Scientist: The target is a STAS domain-containing protein from Streptomyces: MPDSVSRPTCIVEQYTSEGSWVVVVRGDLDMDTVPALREAMERAASALPVLILDVSEVSFADSTALNLLLRIHQTTTLRIAAAPAQMLRMLEVTGTDQVLNLYPSTEQACAATTR

The starting binder is a nanobody: QVQLQESGGGLVQAGGSLRLSCAASGTIISIYGTGWYRQAPGKERELVASILRGGFTFYADSVKGRFTISRDNAKNTVYLQMNSLKPEDTAVYYCAVNKRSRGTYGPPEKYWGQGTQVTVSS

Here is the predicted structure of the unmutated complex.
Amino acid sequence: MPDSVSRPTCIVEQYTSEGSWVVVVRGDLDMDTVPALREAMERAASALPVLILDVSEVSFADSTALNLLLRIHQTTTLRIAAAPAQMLRMLEVTGTDQVLNLYPSTEQACAATTR
Amino acid sequence: QVQLQESGGGLVQAGGSLRLSCAASGTIISIYGTGWYRQAPGKERELVASILRGGFTFYADSVKGRFTISRDNAKNTVYLQMNSLKPEDTAVYYCAVNKRSRGTYGPPEKYWGQGTQVTVSS
């Protein structure tokens, strides 16, 4: 039973909140799941000025995923919310924590002001 | 204080090459990420390439395969090798450091050099 919806995805939920588009992800962010995530994030970035990625249930992210986050960071206001301790350590080791906008919760990422 | 000094810009024919250098002081580029940005007239400044802790690199799609970022930690200097240059690469090129001095959260601080002009003639 192959179909177009069988493409691997990490996306659990998407919604809008006060001018921000929120994408909630879970599990592995890697070469298998990144293509669907990229499409969703690019669509969100073209639709609203602020994109929030809730990573609270992410278990793993590889270099493909980190490159996606850095690319999206260039094109919109990207906020990474609720990174688990293990993901924070990976961001620190790679130095992406020095680039990405990190927030302790999705609520705080939504409430943040820019401009 | 963080100071960044770019050099190596100039006029070059399409298809040619240039190497930009950015000497940093007041920061440690092997710990804090360094990147090259460019701004063409009438356009917003855009990231071209960055090199982060541990040598993690990023390239904009428009330069991938043509530009290479590197660094010399002993000299605290980052480089941008630009090959196969096109007129569309014409811009002022800026070195920048993103630095998170305190805390884990919120936007990092960004420090800029004064820029170096790159002009690619057809």

With each chain numbered sequentially, how does it sit?

Colleague: The structures and every shift in binding are computed, not measured. In the binder's CDR2, F56 and F58 rest against the target helix carrying L70, while L52 and R53 meet the target stretch from E92 to V99. CDR3 follows target residues D97 to P104, with R100 and G106 hydrogen-bonding to their backbone. From the framework, L47 touches target Q74, and D61 forms a salt bridge with target R71.

Scientist: Binder Y32 touches target Q98, R53 bonds to target E92's backbone, and F56 covers target S63, L66, L70 and T96. Is complex formation favoured or disfavoured by Y32→V, R53→Y and F56→L?

Colleague: Disfavoured, in the prediction. Y53 makes a backbone hydrogen bond with target T94, but V32 only grazes the surface and L56 keeps just target L66. The smaller side chains probably cover too little. The starting design stays the parent, our best so far.

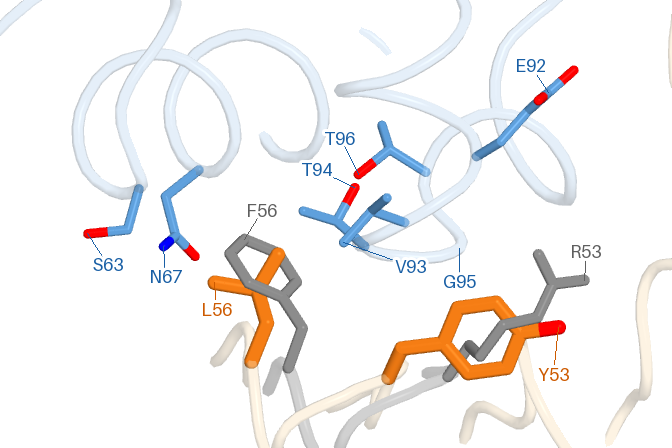
F56→L and R53→Y near target S63, E92 and T94, with old side chains gray, new ones orange and target residues blue. Here and below, any dashes link polar atoms that lie close in one sampled model; the discussion ignores those that don't recur across predictions.

Scientist: L52 and N98 both touch target V99, and Y105 lies on target L102, Y103 and P104. Quick check on L52→F, N98→R and Y105→A: gain, loss, or wash?

Colleague: A large predicted loss, with no reliable placement of the binder. Removing the ring at 105 may cost nonpolar packing, though any of the swaps could contribute.

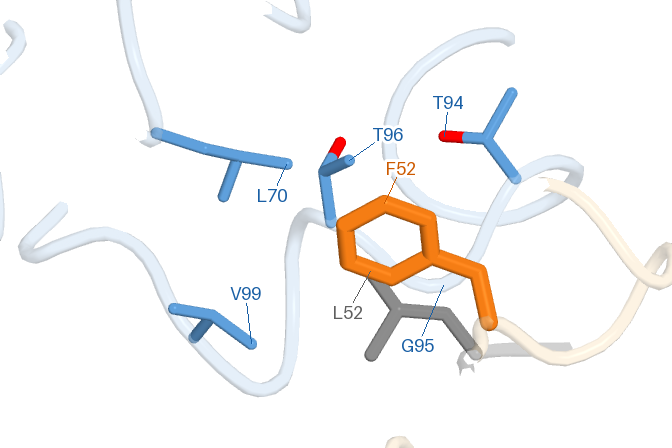
L52→F laid onto the parent's pose, near target L70, T96 and V99.

Scientist: Your verdict on G54→N, F56→R and T104→S: help, hindrance, or neither? F56 covers the helix, G54 has no steady partner, and T104 grazes target L88 and L102.

Colleague: A hindrance, as modelled. N54 reaches target T94 and R56 hydrogen-bonds to target N67, but the ring's packing disappears. A charged side chain probably suits that leucine-rich patch poorly.

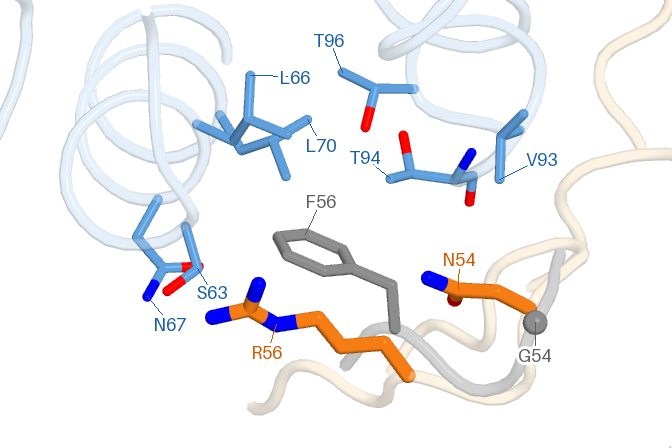
F56→R and G54→N beside target L66, N67, L70 and T94.

Scientist: So if I introduce Y32→S, N98→T and Y105→F, at contacts with target Q98, V99 and L102 to P104 respectively, does binding go down?

Colleague: No, it is predicted to rise, and this becomes the parent. T98 hydrogen-bonds to target Q98's backbone, S32 only brushes that residue, and F105 keeps the tyrosine's partners. The new bond may help, though its effect isn't isolated.

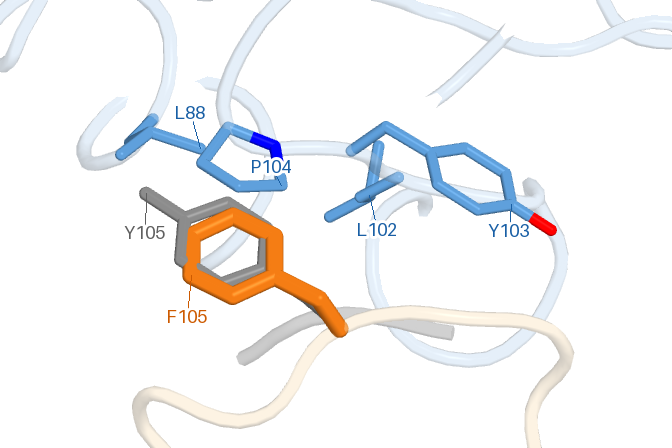
Y105→F against target L102, Y103 and P104.

Scientist: Now L52 touches target G95 and T96, K99 skims target Q98, and F105 covers target L102 to P104. Do L52→Y, K99→R and F105→Y favour or disfavour the complex?

Colleague: They strongly disfavour it in the model. Y52 reaches target L70, T96 and V99, while R99 and Y105 keep the old contacts. Binder T98 loses its hydrogen bond, but that hardly explains so large a drop.

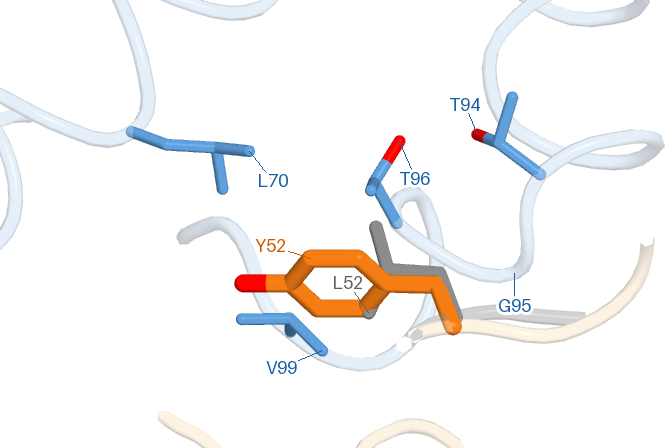
L52→Y among target L70, T96 and V99.

Scientist: Take K99→R and F105→Y again, with T104→I, where the threonine currently has no steady contact. Gain, loss, or wash?

Colleague: A computed loss. I104 only brushes target L88 and L102, and binder R100 stops packing against target L102. The two swaps shared with the previous variant are suspects, but neither is tested alone.

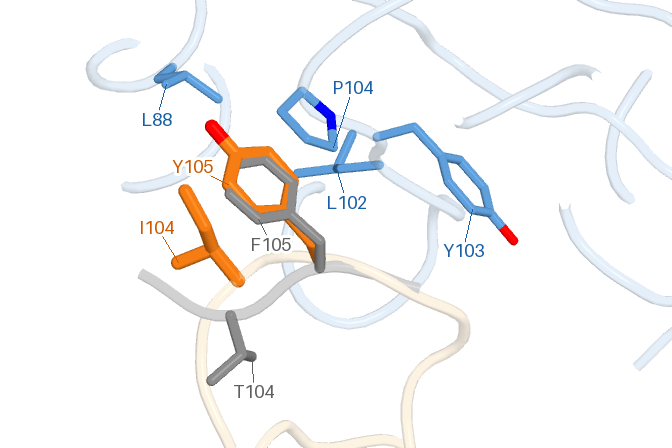
F105→Y and T104→I near target L88, L102 and P104.

Scientist: G33 lightly touches target V99. Is G33→A, together with L52→Y and F105→Y, a help, a hindrance, or neither?

Colleague: A predicted help, and the new parent. Y52 spans target L70, G95, T96 and V99. The backbones of binder I31 and A33 bond to target Q98, and Y105's backbone bonds to target R115. This differs from the earlier Y52 variant only in having A33 and keeping K99, so those choices together account for the reversal. Alanine may steady the backbone where glycine leaves it flexible.

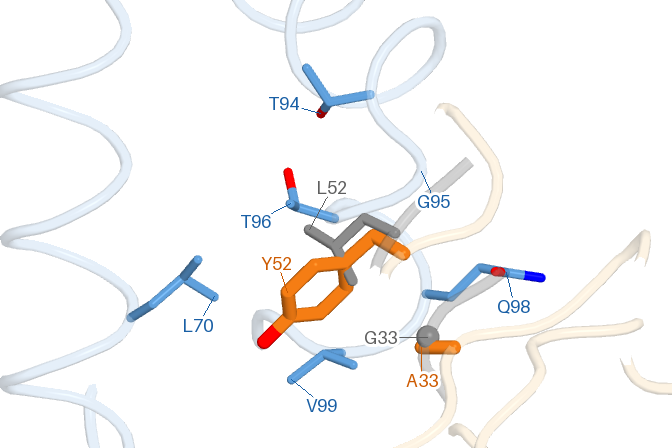
L52→Y and G33→A beside target L70, Q98 and V99.

Scientist: Y52 and F56 both touch target L70, and Y105 covers target L102 to P104. If I introduce Y52→G, F56→G and Y105→S, does binding go down?

Colleague: Yes, predicted binding drops sharply, and no dependable pose emerges. Stripping three rings probably removes much of the nonpolar surface holding the chains together.

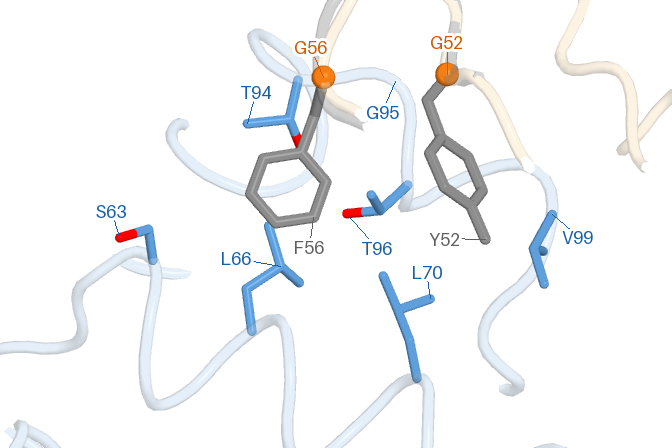
Y52→G and F56→G overlaid on the parent's pose, near target L66, L70 and V99.

Scientist: A33 bonds to target Q98, while Y52 and T98 touch target V99. Is the complex favoured or disfavoured by A33→G, Y52→F and T98→N?

Colleague: Heavily disfavoured, by the prediction. F52 keeps the tyrosine's partners and N98 rests on target Q98 and V99. However, binder positions 31 and 33 lose their backbone bonds to target Q98, which suggests that packing at 52 is not enough.

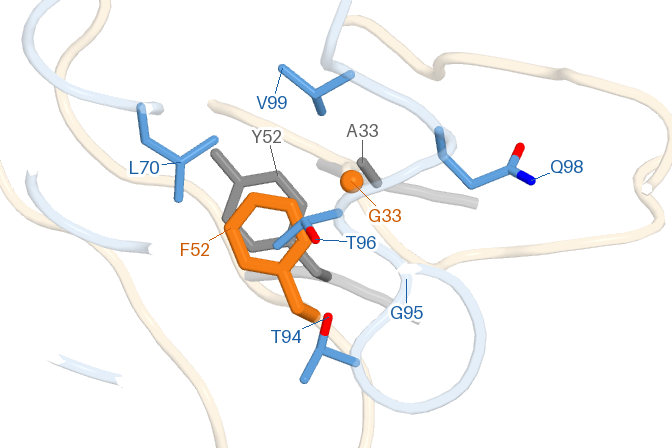
Y52→F and A33→G near target L70, Q98 and V99.

Scientist: F56 covers the helix, R100 bonds to the backbone of target D97 and L100, and T104 touches target L102. F56→S, R100→V and T104→I: gain, loss, or wash?

Colleague: A large modelled loss, leaving the binder's position uncertain. Valine cannot supply arginine's side-chain hydrogen bonds, and serine cannot replace a ring, so two anchors probably go at once.

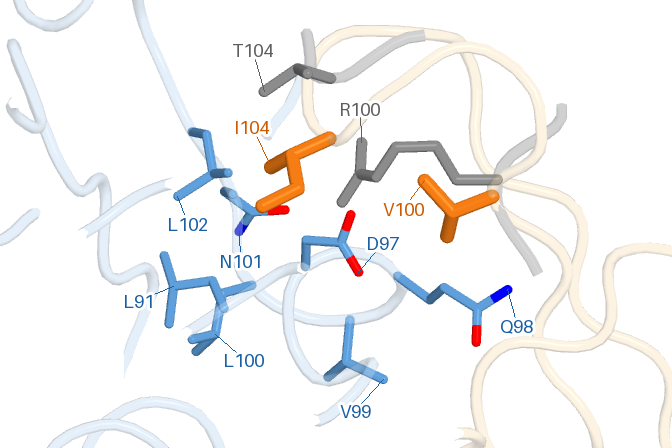
R100→V and T104→I laid onto the parent's pose, near target D97, L100 and L102.

Scientist: Y52 spans target L70 and V99, T57 grazes target N67, and F58 rests on target L70 and R71. What is the verdict on Y52→N, T57→N and F58→Q?

Colleague: An expected hindrance. N52 bonds to target T94's backbone but gives up target L70 and V99. N57 has no steady partner, and Q58 keeps only target L70. The polar bond apparently doesn't repay the lost packing and the CDR1 backbone bonds, which also go.

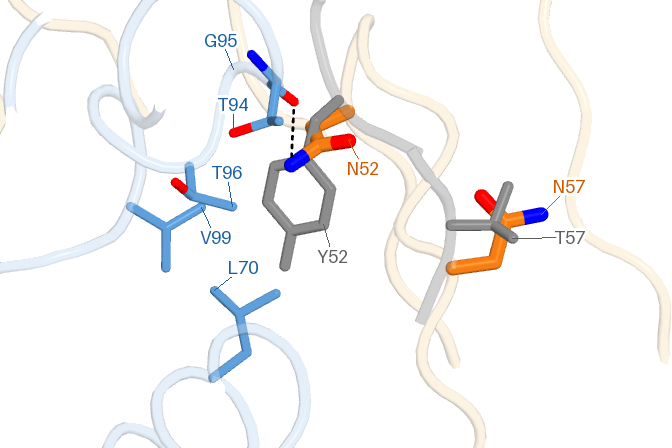
Y52→N and T57→N near target L70, T94 and G95.

Scientist: S32 skims target Q98, and P107 skims target R115. With S32→Q and P107→Q, plus F58→Q on the helix, does binding fall?

Colleague: Yes, steeply in the prediction. Q32 still only skims, Q58 bonds to target N67's backbone, and Q107 meets target N101. Losing the ring at 58 or proline's rigidity may matter, but the contacts don't explain the size of the fall.

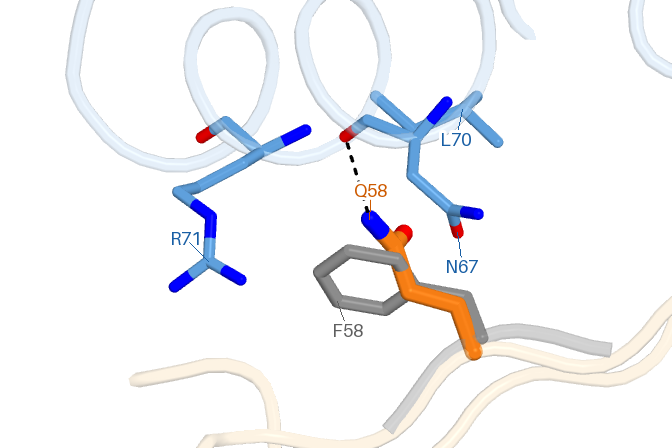
F58→Q against target N67, L70 and R71.

Scientist: G54 shares a backbone bond with target T94, T57 brushes target N67, and Y105 covers target L102 to P104. Do G54→L, T57→P and Y105→L favour or disfavour binding?

Colleague: They greatly disfavour computed binding. L54 touches target V93 instead, P57 has no steady contact, and L105 retains only target P104. CDR1's bonds to target Q98 vanish too. Leucine probably covers less than a flat ring, and the other swaps may strain CDR2.

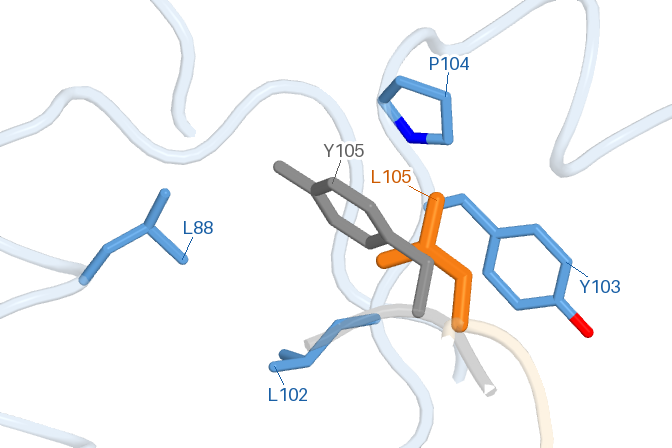
Y105→L beside target L102, Y103 and P104.

Scientist: Y52 and T98 share target V99, while S101 has no steady partner. Y52→L, T98→N and S101→P: gain, loss, or wash?

Colleague: A heavy predicted loss. L52 keeps only target G95 and T96, N98 merely grazes the target, and P101 finds no partner. Thinner packing around target V99 and the loss of CDR1's backbone bonds are plausible causes.

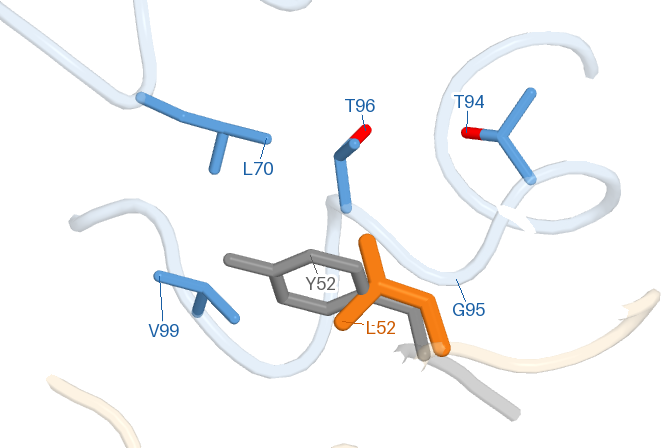
Y52→L near target G95, T96 and V99.

Scientist: Y52 and F58 share target L70, and P108 brushes target Q98 and R115. Would Y52→N, F58→L and P108→Y help, hinder, or neither?

Colleague: They are predicted to hinder badly, with no trustworthy pose to inspect. Removing two rings from around target L70 could be responsible, as could reshaping CDR3.

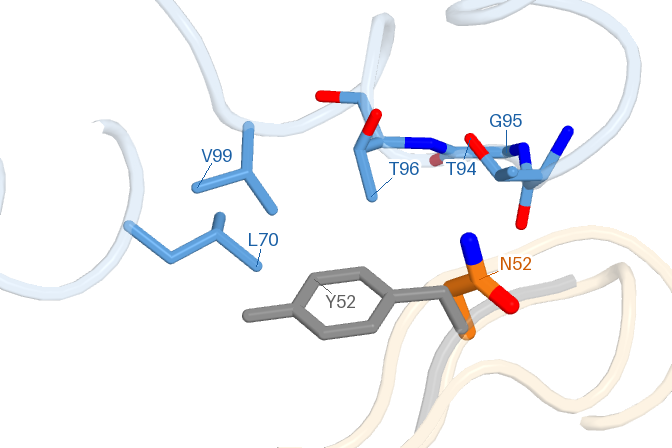
Y52→N superimposed on the parent's pose, near target L70, T94 and V99.

Scientist: Beside Y52's patch, R53 bonds to target E92's backbone and forms a salt bridge with target D97. P107 grazes target R115. If I introduce Y52→H, R53→N and P107→W, does binding go down?

Colleague: Yes, modelled binding falls a long way, and the complex has no convincing arrangement. Asparagine lacks arginine's reach and charge, so the salt bridge is a likely casualty, though the other swaps may contribute.

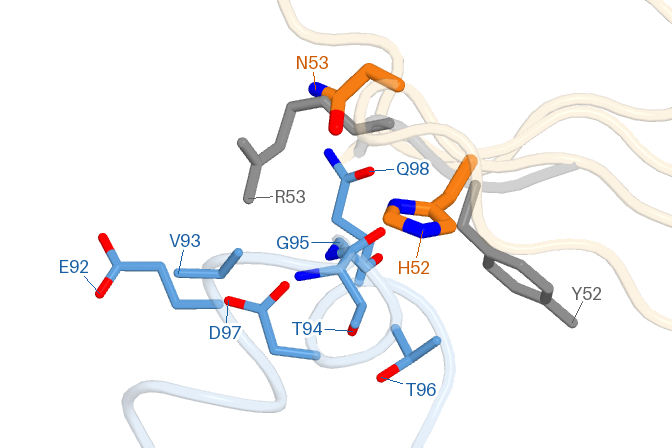
Y52→H and R53→N laid onto the parent's pose, near target E92, G95 and D97.

Scientist: I31's backbone bonds to target Q98. Is the complex favoured or disfavoured by I31→V, with Y52→T and P107→L at the contacts just described?

Colleague: Neither; predicted formation is about the same. T52 bonds to target T94's backbone and touches target G95 and T96. L107 packs against target N101 and bonds to it through its own backbone. These gains may offset the lost ring and CDR1 bonds. The parent is unchanged.

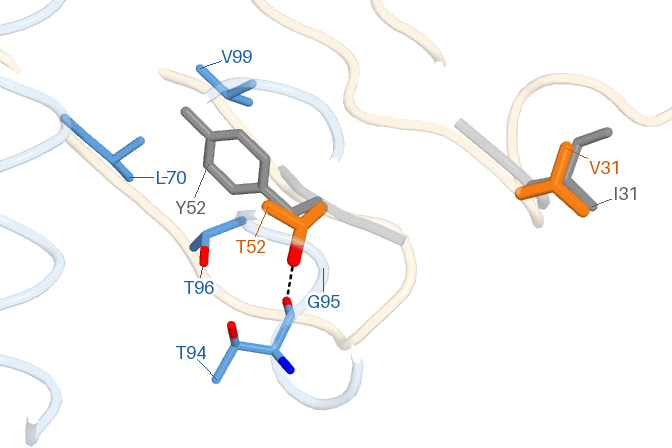
Y52→T and I31→V, with target T94, G95 and T96.

Scientist: K99 skims target Q98, S101 has no steady contact, and T104 touches target L102. K99→W, S101→P and T104→I: gain, loss, or wash?

Colleague: A predicted gain, and all three are kept. I104 contacts target D97 and L102, while W99 and P101 add no direct contacts. Between those two, binder R100 gains hydrogen bonds to target N101 and the backbone of target Q98 and V99. The swaps may shape the loop to present that arginine better, though none can take sole credit.

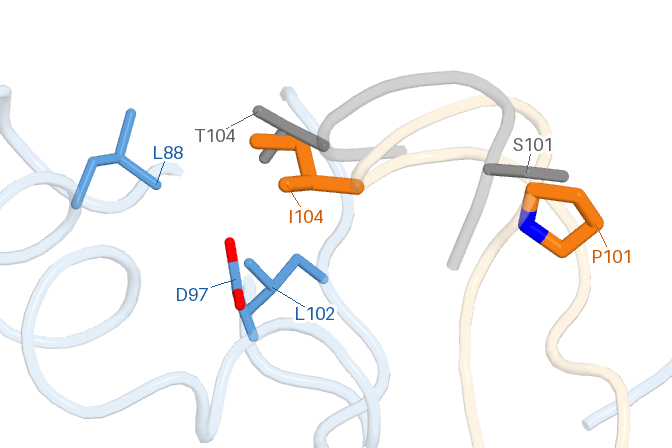
T104→I and S101→P, with target L88, D97 and L102.

Scientist: Which design comes out best overall?

Colleague: That last variant: QVQLQESGGGLVQAGGSLRLSCAASGTIISISATGWYRQAPGKERELVASIYRGGFTFYADSVKGRFTISRDNAKNTVYLQMNSLKPEDTAVYYCAVTWRPRGIYGPPEKYWGQGTQVTVSS

It carries Y32→S, G33→A, L52→Y, N98→T, K99→W, S101→P and T104→I, with position 105 back to tyrosine. Its predicted binding is far better than the starting design's, and its interface is modelled with confidence.

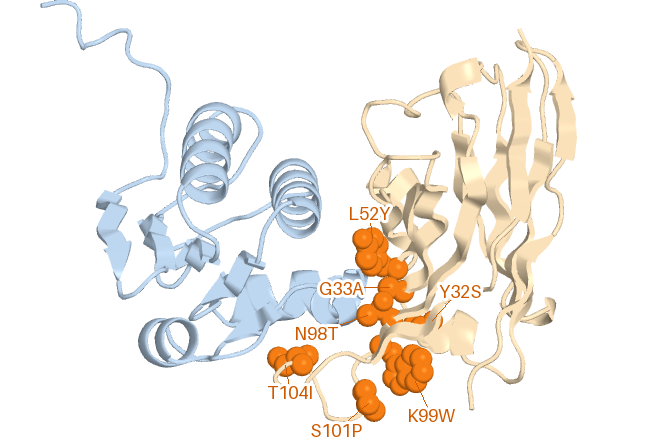
The final complex, with the target pale blue, the binder pale orange and side chains that differ from the start as orange spheres.

Scientist: So what does this target want from a binder?

Colleague: Since swaps come in groups, each preference is an inference. The predictions favour aromatic rings at binder 56 and 58 against the target's L70 helix, and at 105 over target L102 to P104. Tyrosine at 52 bridges target L70 and V99, but its benefit depends on context: it fares well alongside A33 and K99, and threonine holds level in one combination.

They also favour arginine at binder 53 for target E92 and D97, and at 100 for the target backbone from D97 to L100. Binder A33 and T98 support the contacts around target Q98 and V99, while W99, P101 and I104 suit CDR3 as a set. They argue against small or polar replacements for the rings at 56, 58 and 105, giving up either arginine, or judging a swap by one new hydrogen bond without asking what packing it costs.